Nanobody Design Against a Rahnella Plasmid Stabilization Protein

The target is a plasmid stabilization system protein from Rahnella, or possibly one domain of it: MSATKSKITIEYLQTVKLSIDEIASFQTLQGNDPLKIINAVLDEFETKVKVFPLSCPVSPDLAALGIIKYRECNTLSGYRIIYTYDEPANLISVYVLLSQRQNVQALLFKKLIMG

The binder is a nanobody, and its starting sequence is: QVQLVESGGGLVRTGGSLRLSCAASGSISDIRYAKWYRQAPGLQREWIATILVGRRASYASSVEGRFTGSRENEETVYLYLNNLEPEDTAVYYCEVRLWGTSENYWGQGTQVTVSS

Folding the sequences together gives this model.
């Protein structure tokens, strides 16, 4: 049995922080507690991927564009989390957090292709 | 190693104001959210504010309207204490959660004393 890294590092990129600000604004206008909602979404995601980093499928929207490195976790509360996993580094990089109805192709194109 | 440094406490007269700050230093990551608590001698620690991304904050009813939380940058969180009363005398603590970690970090506390 070879020694395997047991510790997964999760890195959240700036696009996630911006997405959270937008979600928090929307949830506040709805009269909800944005911290509670955001924590529940992130805790669900982290729990799942820390056990099995590739447990979420390749993002269908990005796969349709021929981009297969991004995976999409869909939370029970209706949020989508786009991430990659670098196995040699045991590193999960989280790129964006979206509601189910947001257009992930447009947002990621702007951030990943142009930026 | 993450280090939290609280500052801005002191002695102030009733009706006065103070600005508390909580700064996370180290090489790990930025503050995801911060909470402020206070503890008067002999009492249980009381939650008083939560500061989320941007300027979004929530407050305990005991301080709402008088205290304002804010962030200047991703590493520093502030708590503005206005219209202070002797009952606000306590040690004030911040607790932070950083991006990408499962741990919460606490500062040592900063003393606020409000005299009549």

The site is mostly helical. One stretch of the target supplies V16, K17, L18, I20, D21, A24, S25 and T28, another supplies P34, L35, I38, N39, L42, D43, E46, T47 and K50, and a strand adds Y12.

Every structure and outcome here is a model's prediction, not a laboratory measurement. Numbering is sequential along each chain and follows no antibody scheme. Each step swaps binder residues in the parent sequence, meaning the best design so far, and is judged against it. The first parent has no reliable placement on the target.

1. The swaps are D to E at position 30, in CDR1, and R to S at position 97, in CDR3. Neither old residue has an assignable contact. The pair is predicted to be harmful. Lengthening an acid and removing a positive charge leave the binder unplaced, so no contact explains the loss.

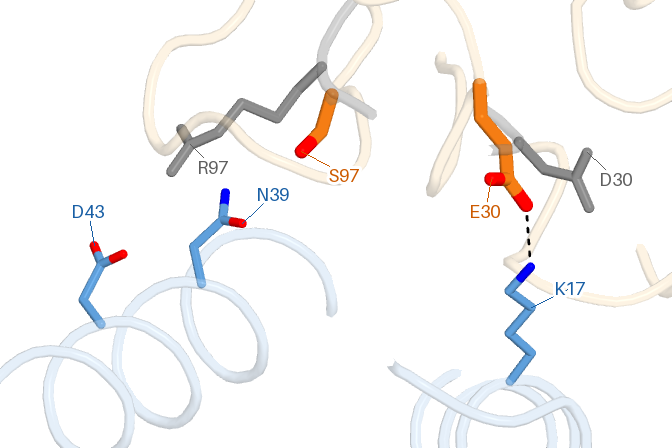
D to E at 30 and R to S at 97 are shown with target K17, N39 and D43, with old side chains gray, new ones orange and target residues blue. The close-ups each come from a single predicted structure, whose polar contacts are dashed; a bond that most other predictions lack is treated as absent in the text.

2. Next come R to D at position 56, in CDR2, and G to H at position 100, in CDR3, again with no known contacts. This variant is less likely to bind, by the model. Its position also stays uncertain, and the charge reversal cannot be separated from the loss of a flexible glycine.

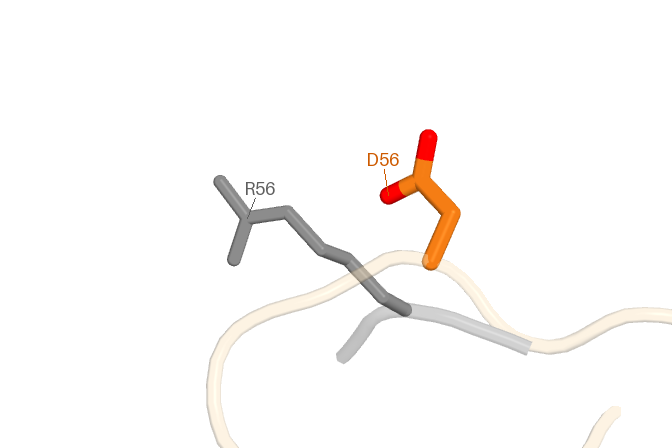
R to D at 56 is shown with the old binder laid onto the new pose and no target residue near enough to draw.

3. This step changes Y to L at position 33 and K to R at position 35 in CDR1, with L to I at position 52 and R to G at position 56 in CDR2. None has an established partner. Together they are predicted to be harmful. There is still no dependable complex to interpret, and the starting sequence remains the parent.

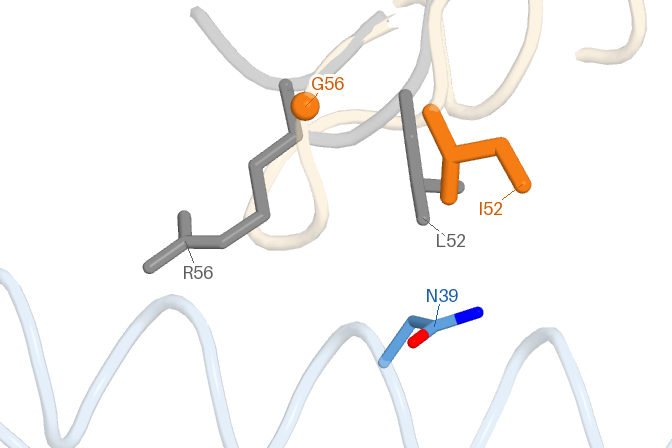
R to G at 56 and L to I at 52 appear with target N39, the old binder laid onto the new pose.

4. The swaps are Y to W at position 33 and L to Y at position 52, both still without assignable contacts. By the model, the result is far more likely to bind, and it becomes the parent sequence. The binder now has a defined placement. W33 rests against target L35 and hydrogen-bonds to N39, while Y52 lies on target A24, P34 and L35. Both large rings combine a broad nonpolar face with a polar group, which plausibly suits a hydrophobic patch with a polar rim. They arrive together, so neither can claim the gain alone.

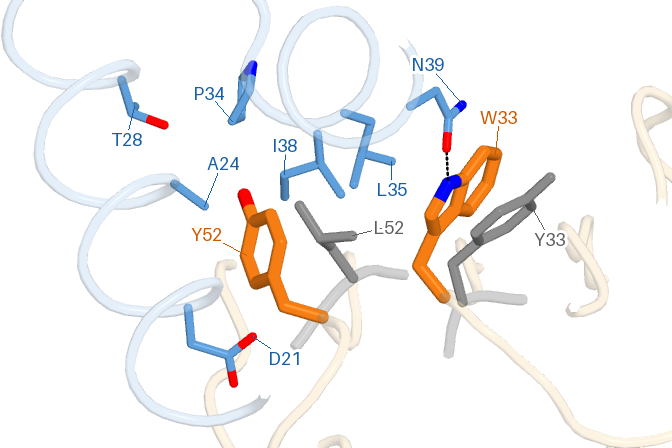
L to Y at 52 and Y to W at 33 are shown with target A24, P34, L35 and N39.

5. In CDR3, the swap is W to F at position 99, where the tryptophan lies against target Y12 and L42. It is predicted to be helpful and is carried forward. F99 keeps both contacts and adds target K17, and the backbone of binder G100 gains a hydrogen bond to target E46. The smaller ring probably lets the loop sit closer while still covering nonpolar surface.

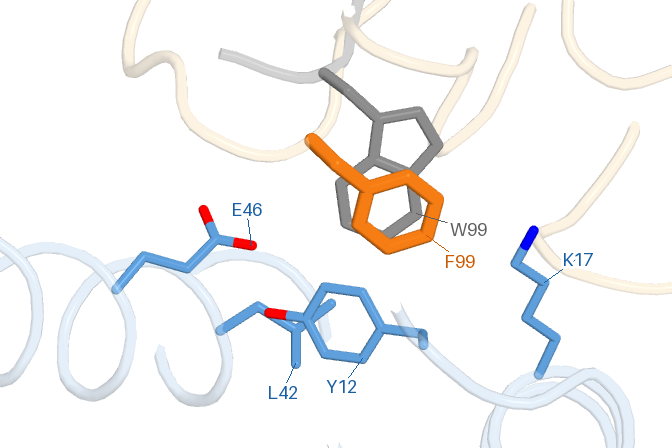
W to F at 99 is shown with target Y12, K17, L42 and E46.

6. This step makes Y to K at position 52 and G to S at position 100. Y52 covers target A24, P34 and L35, and the G100 backbone hydrogen-bonds to target E46 and K50. The pair is predicted to be very harmful, and the binder loses its defined placement. Lysine may be a poor cover for a nonpolar patch, or serine may restrict a backbone shape that glycine allows.

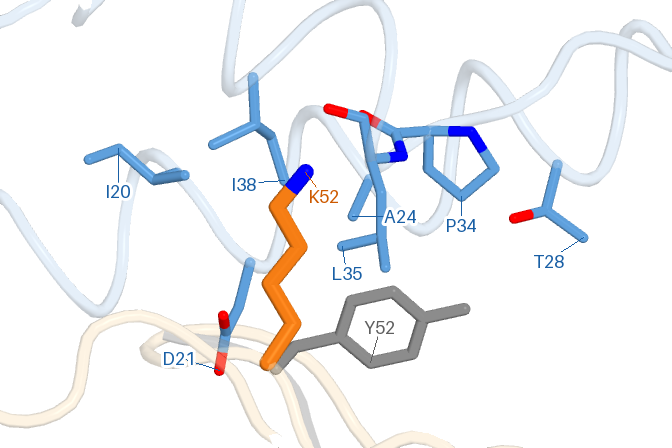
Y to K at 52 is shown near target A24, P34 and L35, the variant laid onto the parent's pose.

7. The swap is S to K at position 102, a CDR3 residue with no lasting target contact. The variant is less likely to bind, by the model, so the parent stands. K102 does reach target D43 and hydrogen-bonds to T47, while binder R32 gains target I38 and F99 trades target K17 for I20. In CDR2, however, hydrogen bonds vanish between the V53 backbone and target D21, and between R56 and target S25. With this CDR2, a gain at one edge seems to cost more at the other.

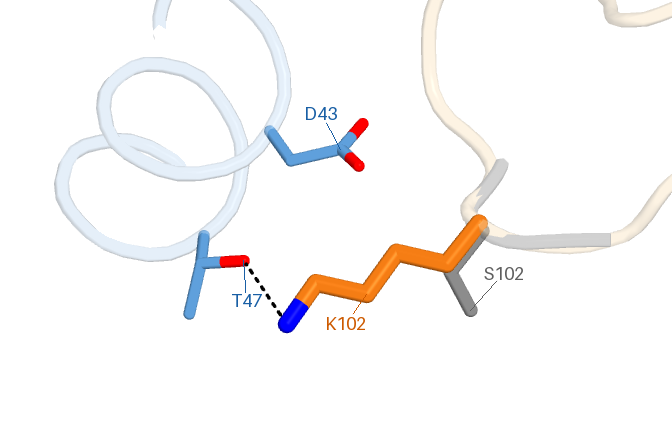
S to K at 102 is shown with target D43 and T47.

8. The swaps are W to F at position 33, Y to L at position 52, V to T at position 53 and T to S at position 101. W33 and Y52 hold the patch around target L35. V53 touches target K17, I20 and I38 and bonds to D21 through its backbone, while T101 only grazes target D43 and E46. The set is predicted to be strongly harmful. F33 keeps target L35 but has no donor for N39, and L52 makes only glancing contact. T53 hydrogen-bonds to target D21 and the K17 backbone but leaves I20 and I38, and S101 just brushes E46. Thinner nonpolar packing is a likely cause.

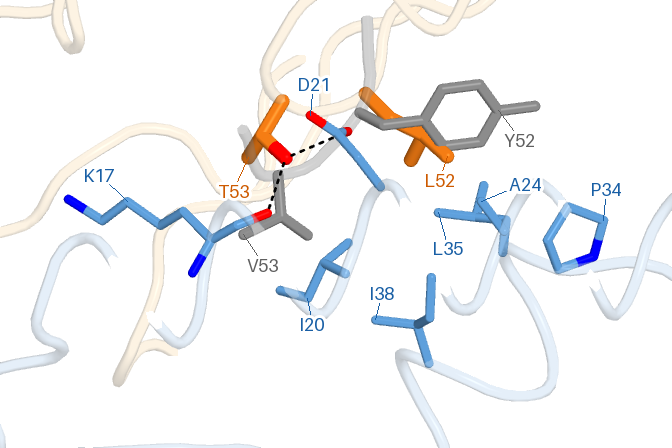
V to T at 53 and Y to L at 52 appear with target K17, I20, D21, A24, L35 and I38.

9. Here the swaps are D to P at position 30, Y to R at position 52, R to K at position 55 and F to R at position 99. D30 forms a salt bridge with target K17, the R55 backbone bonds to target D21, and the two rings cover their nonpolar patches. Binding is far less likely, by the model. The nanobody adopts a different pose, with P30 on target L35, I38 and N39. R99 touches target L42, bonds to N39 and pairs with D43 and E46, but R52 and K55 find no stable partner. New salt bridges apparently cannot replace the original arrangement.

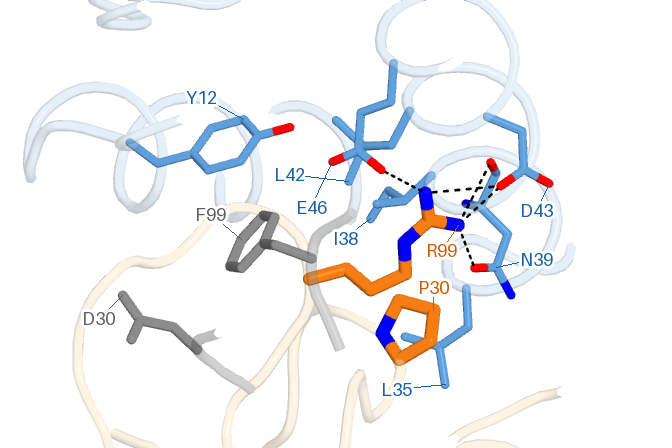
F to R at 99 and D to P at 30 are shown with target L35, I38, N39, L42, D43 and E46.

10. The only swap is Y to H at position 52, replacing the ring on target A24, P34 and L35. It is predicted to be very harmful, and no reliable complex remains. Histidine is aromatic, but it is smaller and more polar, so it probably covers this patch too poorly.

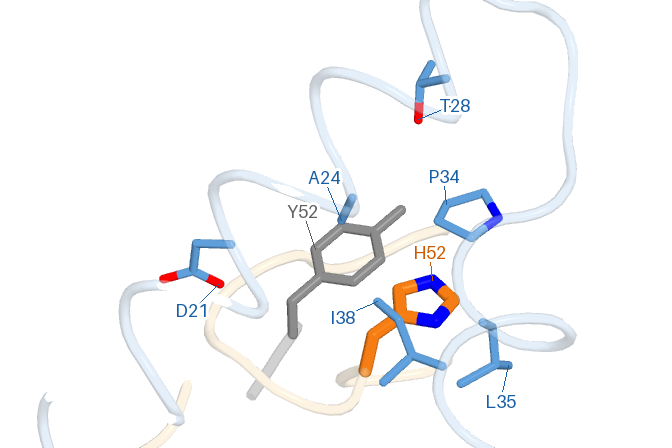
Y to H at 52 is shown with target A24, P34, L35 and I38.

11. This step combines V to T at position 53, G to E at position 54, R to H at position 56 and R to K at position 97. The backbones of V53, G54 and R56 all bond to target D21. R56 also bonds to target S25, and R97 forms a salt bridge with target D43. The model makes this variant far less likely to bind. T53 still bonds to target D21, and H56 lies on A24 and S25, bonding to the latter's backbone. But E54 hardly reaches D21, and K97 has no steady partner. Binder R55 gains a salt bridge to target D21, while R32 loses one to E46 and W33 loses N39. Placing an acid beside D21 may contribute, though no swap is isolated.

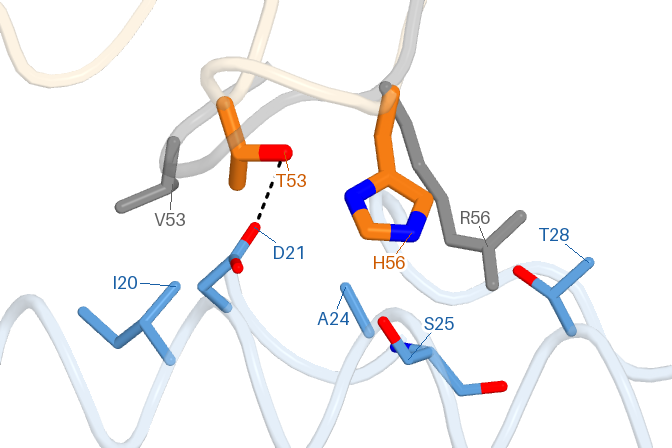
R to H at 56 and V to T at 53 appear with target D21, A24 and S25, the old binder laid onto the new pose.

12. The swaps are W to F at position 33, V to H at position 53, G to M at position 54 and R to H at position 97. The old residues engage target L35 and N39, the surface around D21, and D43. A large harmful effect is predicted, and the placement becomes uncertain. Bulkier residues may crowd the CDR2 turn, while the other swaps remove a hydrogen-bond donor and a dependable positive charge.

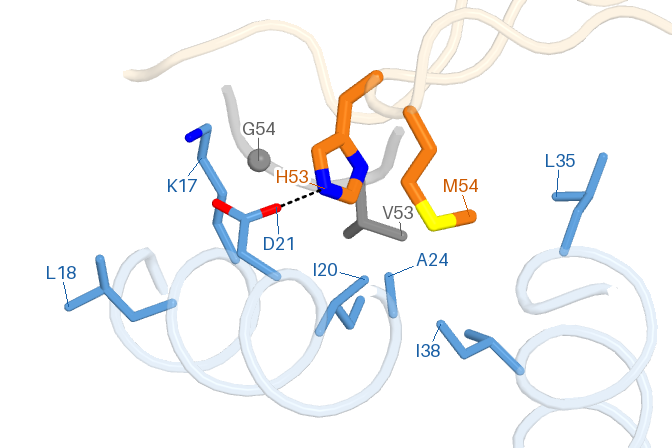
V to H at 53 and G to M at 54 are shown with target K17, I20, D21 and I38.

13. Next are R to Y at position 32, R to P at position 56, R to L at position 97 and G to E at position 100. R32 bonds to target N39, touches L42 and forms salt bridges with D43 and E46. R56 holds target D21 and S25, R97 pairs with D43, and G100 bonds to E46 and K50. The variant is much less likely to bind, by the model, and has no settled position. Trading positive charge for negative near target D43 and E46 probably hurts, and proline has no backbone NH to offer D21.

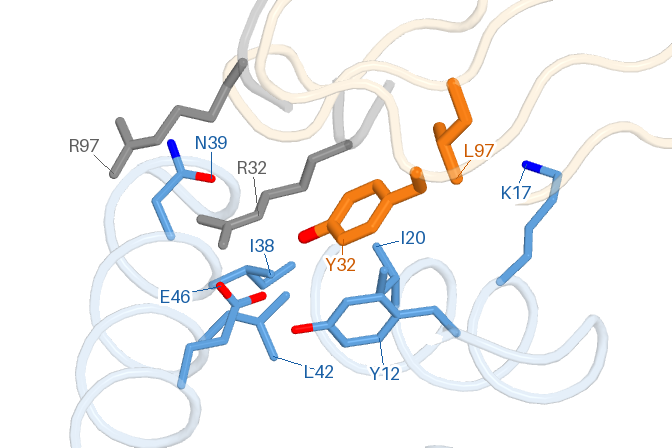
R to Y at 32 and R to L at 97 are shown with target N39, L42 and E46.

14. The swap is Y to F at position 52, which removes just the hydroxyl from the ring on target A24, P34 and L35. This is predicted to be very harmful. F52 touches the same three residues, so the contacts do not explain the loss. The hydroxyl appears to matter, although no hydrogen bond from it to the target is seen.

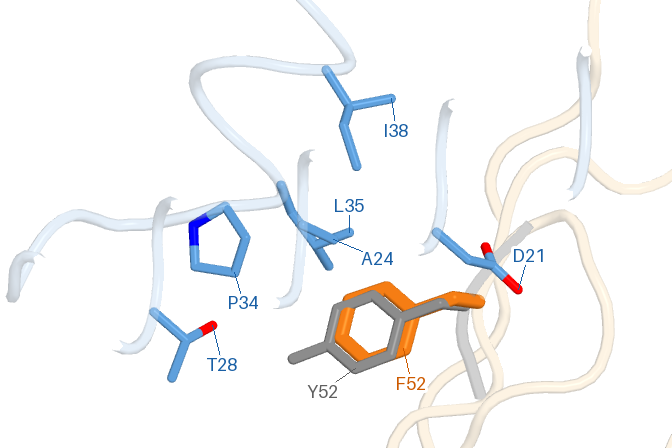
Y to F at 52 is shown with target A24, T28, P34 and L35.

15. This step makes W to Y at position 33, V to T at position 53, G to E at position 54 and R to K at position 97. The old residues hold target L35 and N39, the D21 region, and D43. By the model, the variant is far less likely to bind, and it cannot be placed with confidence. Three of these swaps also occur in step 11, so the loss cannot be pinned on restoring tyrosine at 33.

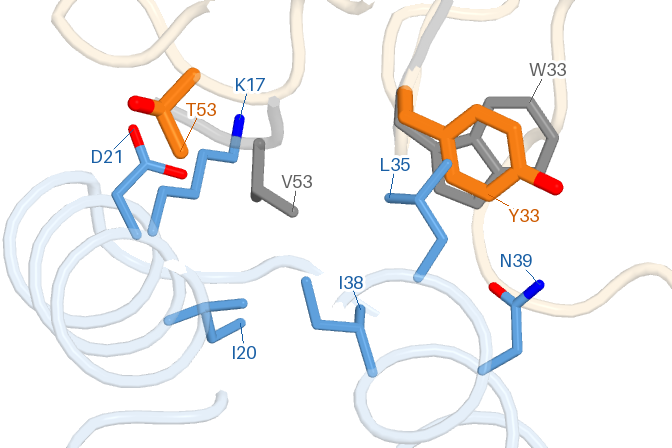
V to T at 53 and W to Y at 33 appear with target D21, L35 and N39, the variant laid onto the parent's pose.

16. The swap is Y to S at position 52, keeping a hydroxyl but removing the ring that covers target A24, P34 and L35. The prediction is strongly harmful, with no defined complex. Serine is presumably too short to fill the space. Read with steps 10 and 14, this suggests that the position needs the whole tyrosine.

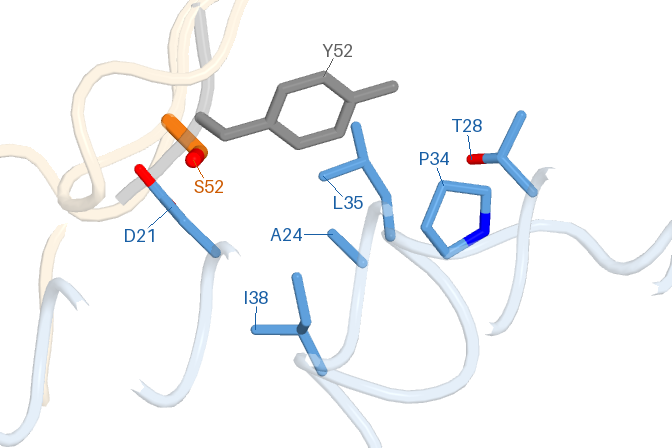
Y to S at 52 is shown near target A24, P34 and L35, the variant laid onto the parent's pose.

17. The swaps are R to M at position 32, W to M at position 33, G to N at position 54 and R to H at position 97. The arginines pair with the target's D43 and E46 patch, W33 holds L35 and N39, and G54 bonds to D21. The combination is predicted to be very harmful, and the placement is lost. Methionine offers nonpolar bulk but probably cannot stand in for the salt bridges and hydrogen bonds removed.

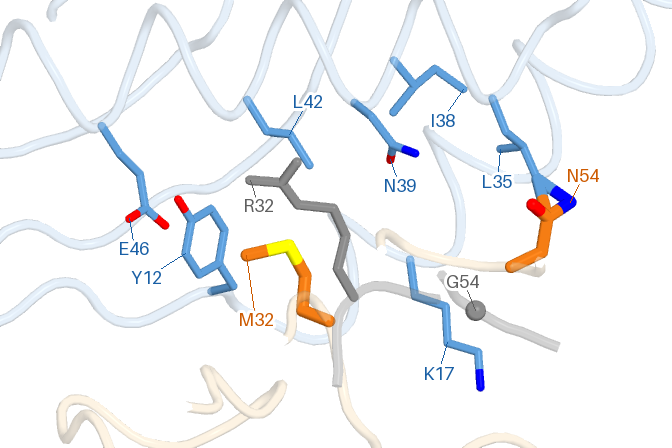
R to M at 32 and G to N at 54 are shown with target K17, N39, L42 and E46.

18. This step combines V to G at position 53, R to H at position 56, A to I at position 57 and S to K at position 102. V53 touches target K17, I20 and I38, R56 touches D21 and S25, and both bond to D21 through their backbones. A57 and S102 have no steady contacts. The variant is more likely to bind, by the model, and becomes the parent sequence. G53 and H56 keep the D21 bonds, H56 adds target A24, and I57 stays free of the target. K102 again reaches target D43 and T47. Binder R32 and Y52 gain target I38 and R55 gains L18, although binder E74 loses a salt bridge to target K17. The reshaped CDR2 may let both edges engage at once, unlike in step 7, but no single swap can be credited.

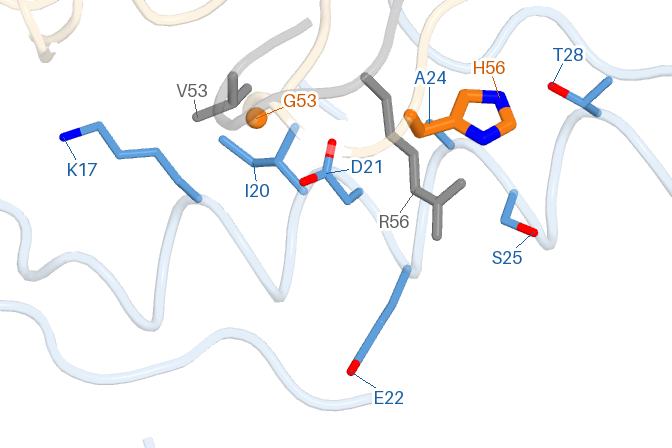
R to H at 56 and V to G at 53 are shown with target I20, D21, A24 and S25.

19. The swaps are W to L at position 33, G to H at position 53, R to H at position 97 and F to V at position 99. W33 holds target L35 and N39, G53 bonds to D21, R97 meets N39 and D43, and F99 covers Y12, V16, I20 and L42. The set is predicted to be very harmful and leaves no reliable pose. Shrinking two rings probably uncovers both nonpolar patches, and the histidines may add to the cost.

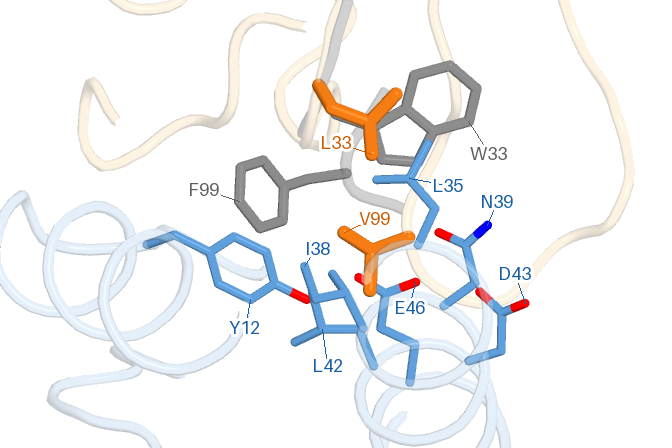
F to V at 99 and W to L at 33 appear with target Y12, L35, N39 and L42, the variant laid onto the parent's pose.

The best design is the one from step 18, which carries W33, Y52, G53, H56, I57, F99 and K102. It has a confidently modelled interface and is far more likely to bind than the start, by the model. Its sequence is: QVQLVESGGGLVRTGGSLRLSCAASGSISDIRWAKWYRQAPGLQREWIATIYGGRHISYASSVEGRFTGSRENEETVYLYLNNLEPEDTAVYYCEVRLFGTKENYWGQGTQVTVSS

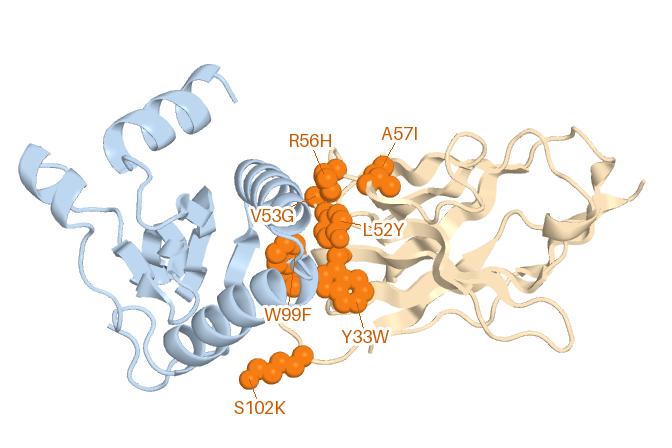
The whole final complex has the target in pale blue, the binder in pale orange and the side chains that differ from the start as orange spheres.

The predictions favor aromatic cover on two nonpolar patches of this target. Binder Y52 and W33, flanked by K35 and T50, cover the patch around target L35, with W33 also bonding to N39. Binder F99 covers target Y12, V16, I20 and L42. Single swaps give the firmest evidence: tyrosine is preferred to phenylalanine, histidine or serine at 52, and phenylalanine to tryptophan at 99.

Around these patches, the predictions favor matching polar groups. The binder backbone from 53 to 56 gathers around target D21, with glycines at 53 and 54 in the best design, and the G100 backbone bonds to target E46 and K50. Binder R32 and R97 supply positive charge to the target's D43 and E46 patch, and D30 pairs with target K17. Lysine at 102 is favored only alongside the CDR2 swaps that accompany it.

The clearest thing to avoid is replacing Y52. Shrinking W33, enlarging G54 or G100, and removing R32 or R97 also look unfavorable, although those swaps are tested only in combination. A new contact is worth having, by these predictions, when the rest of the interface stays seated.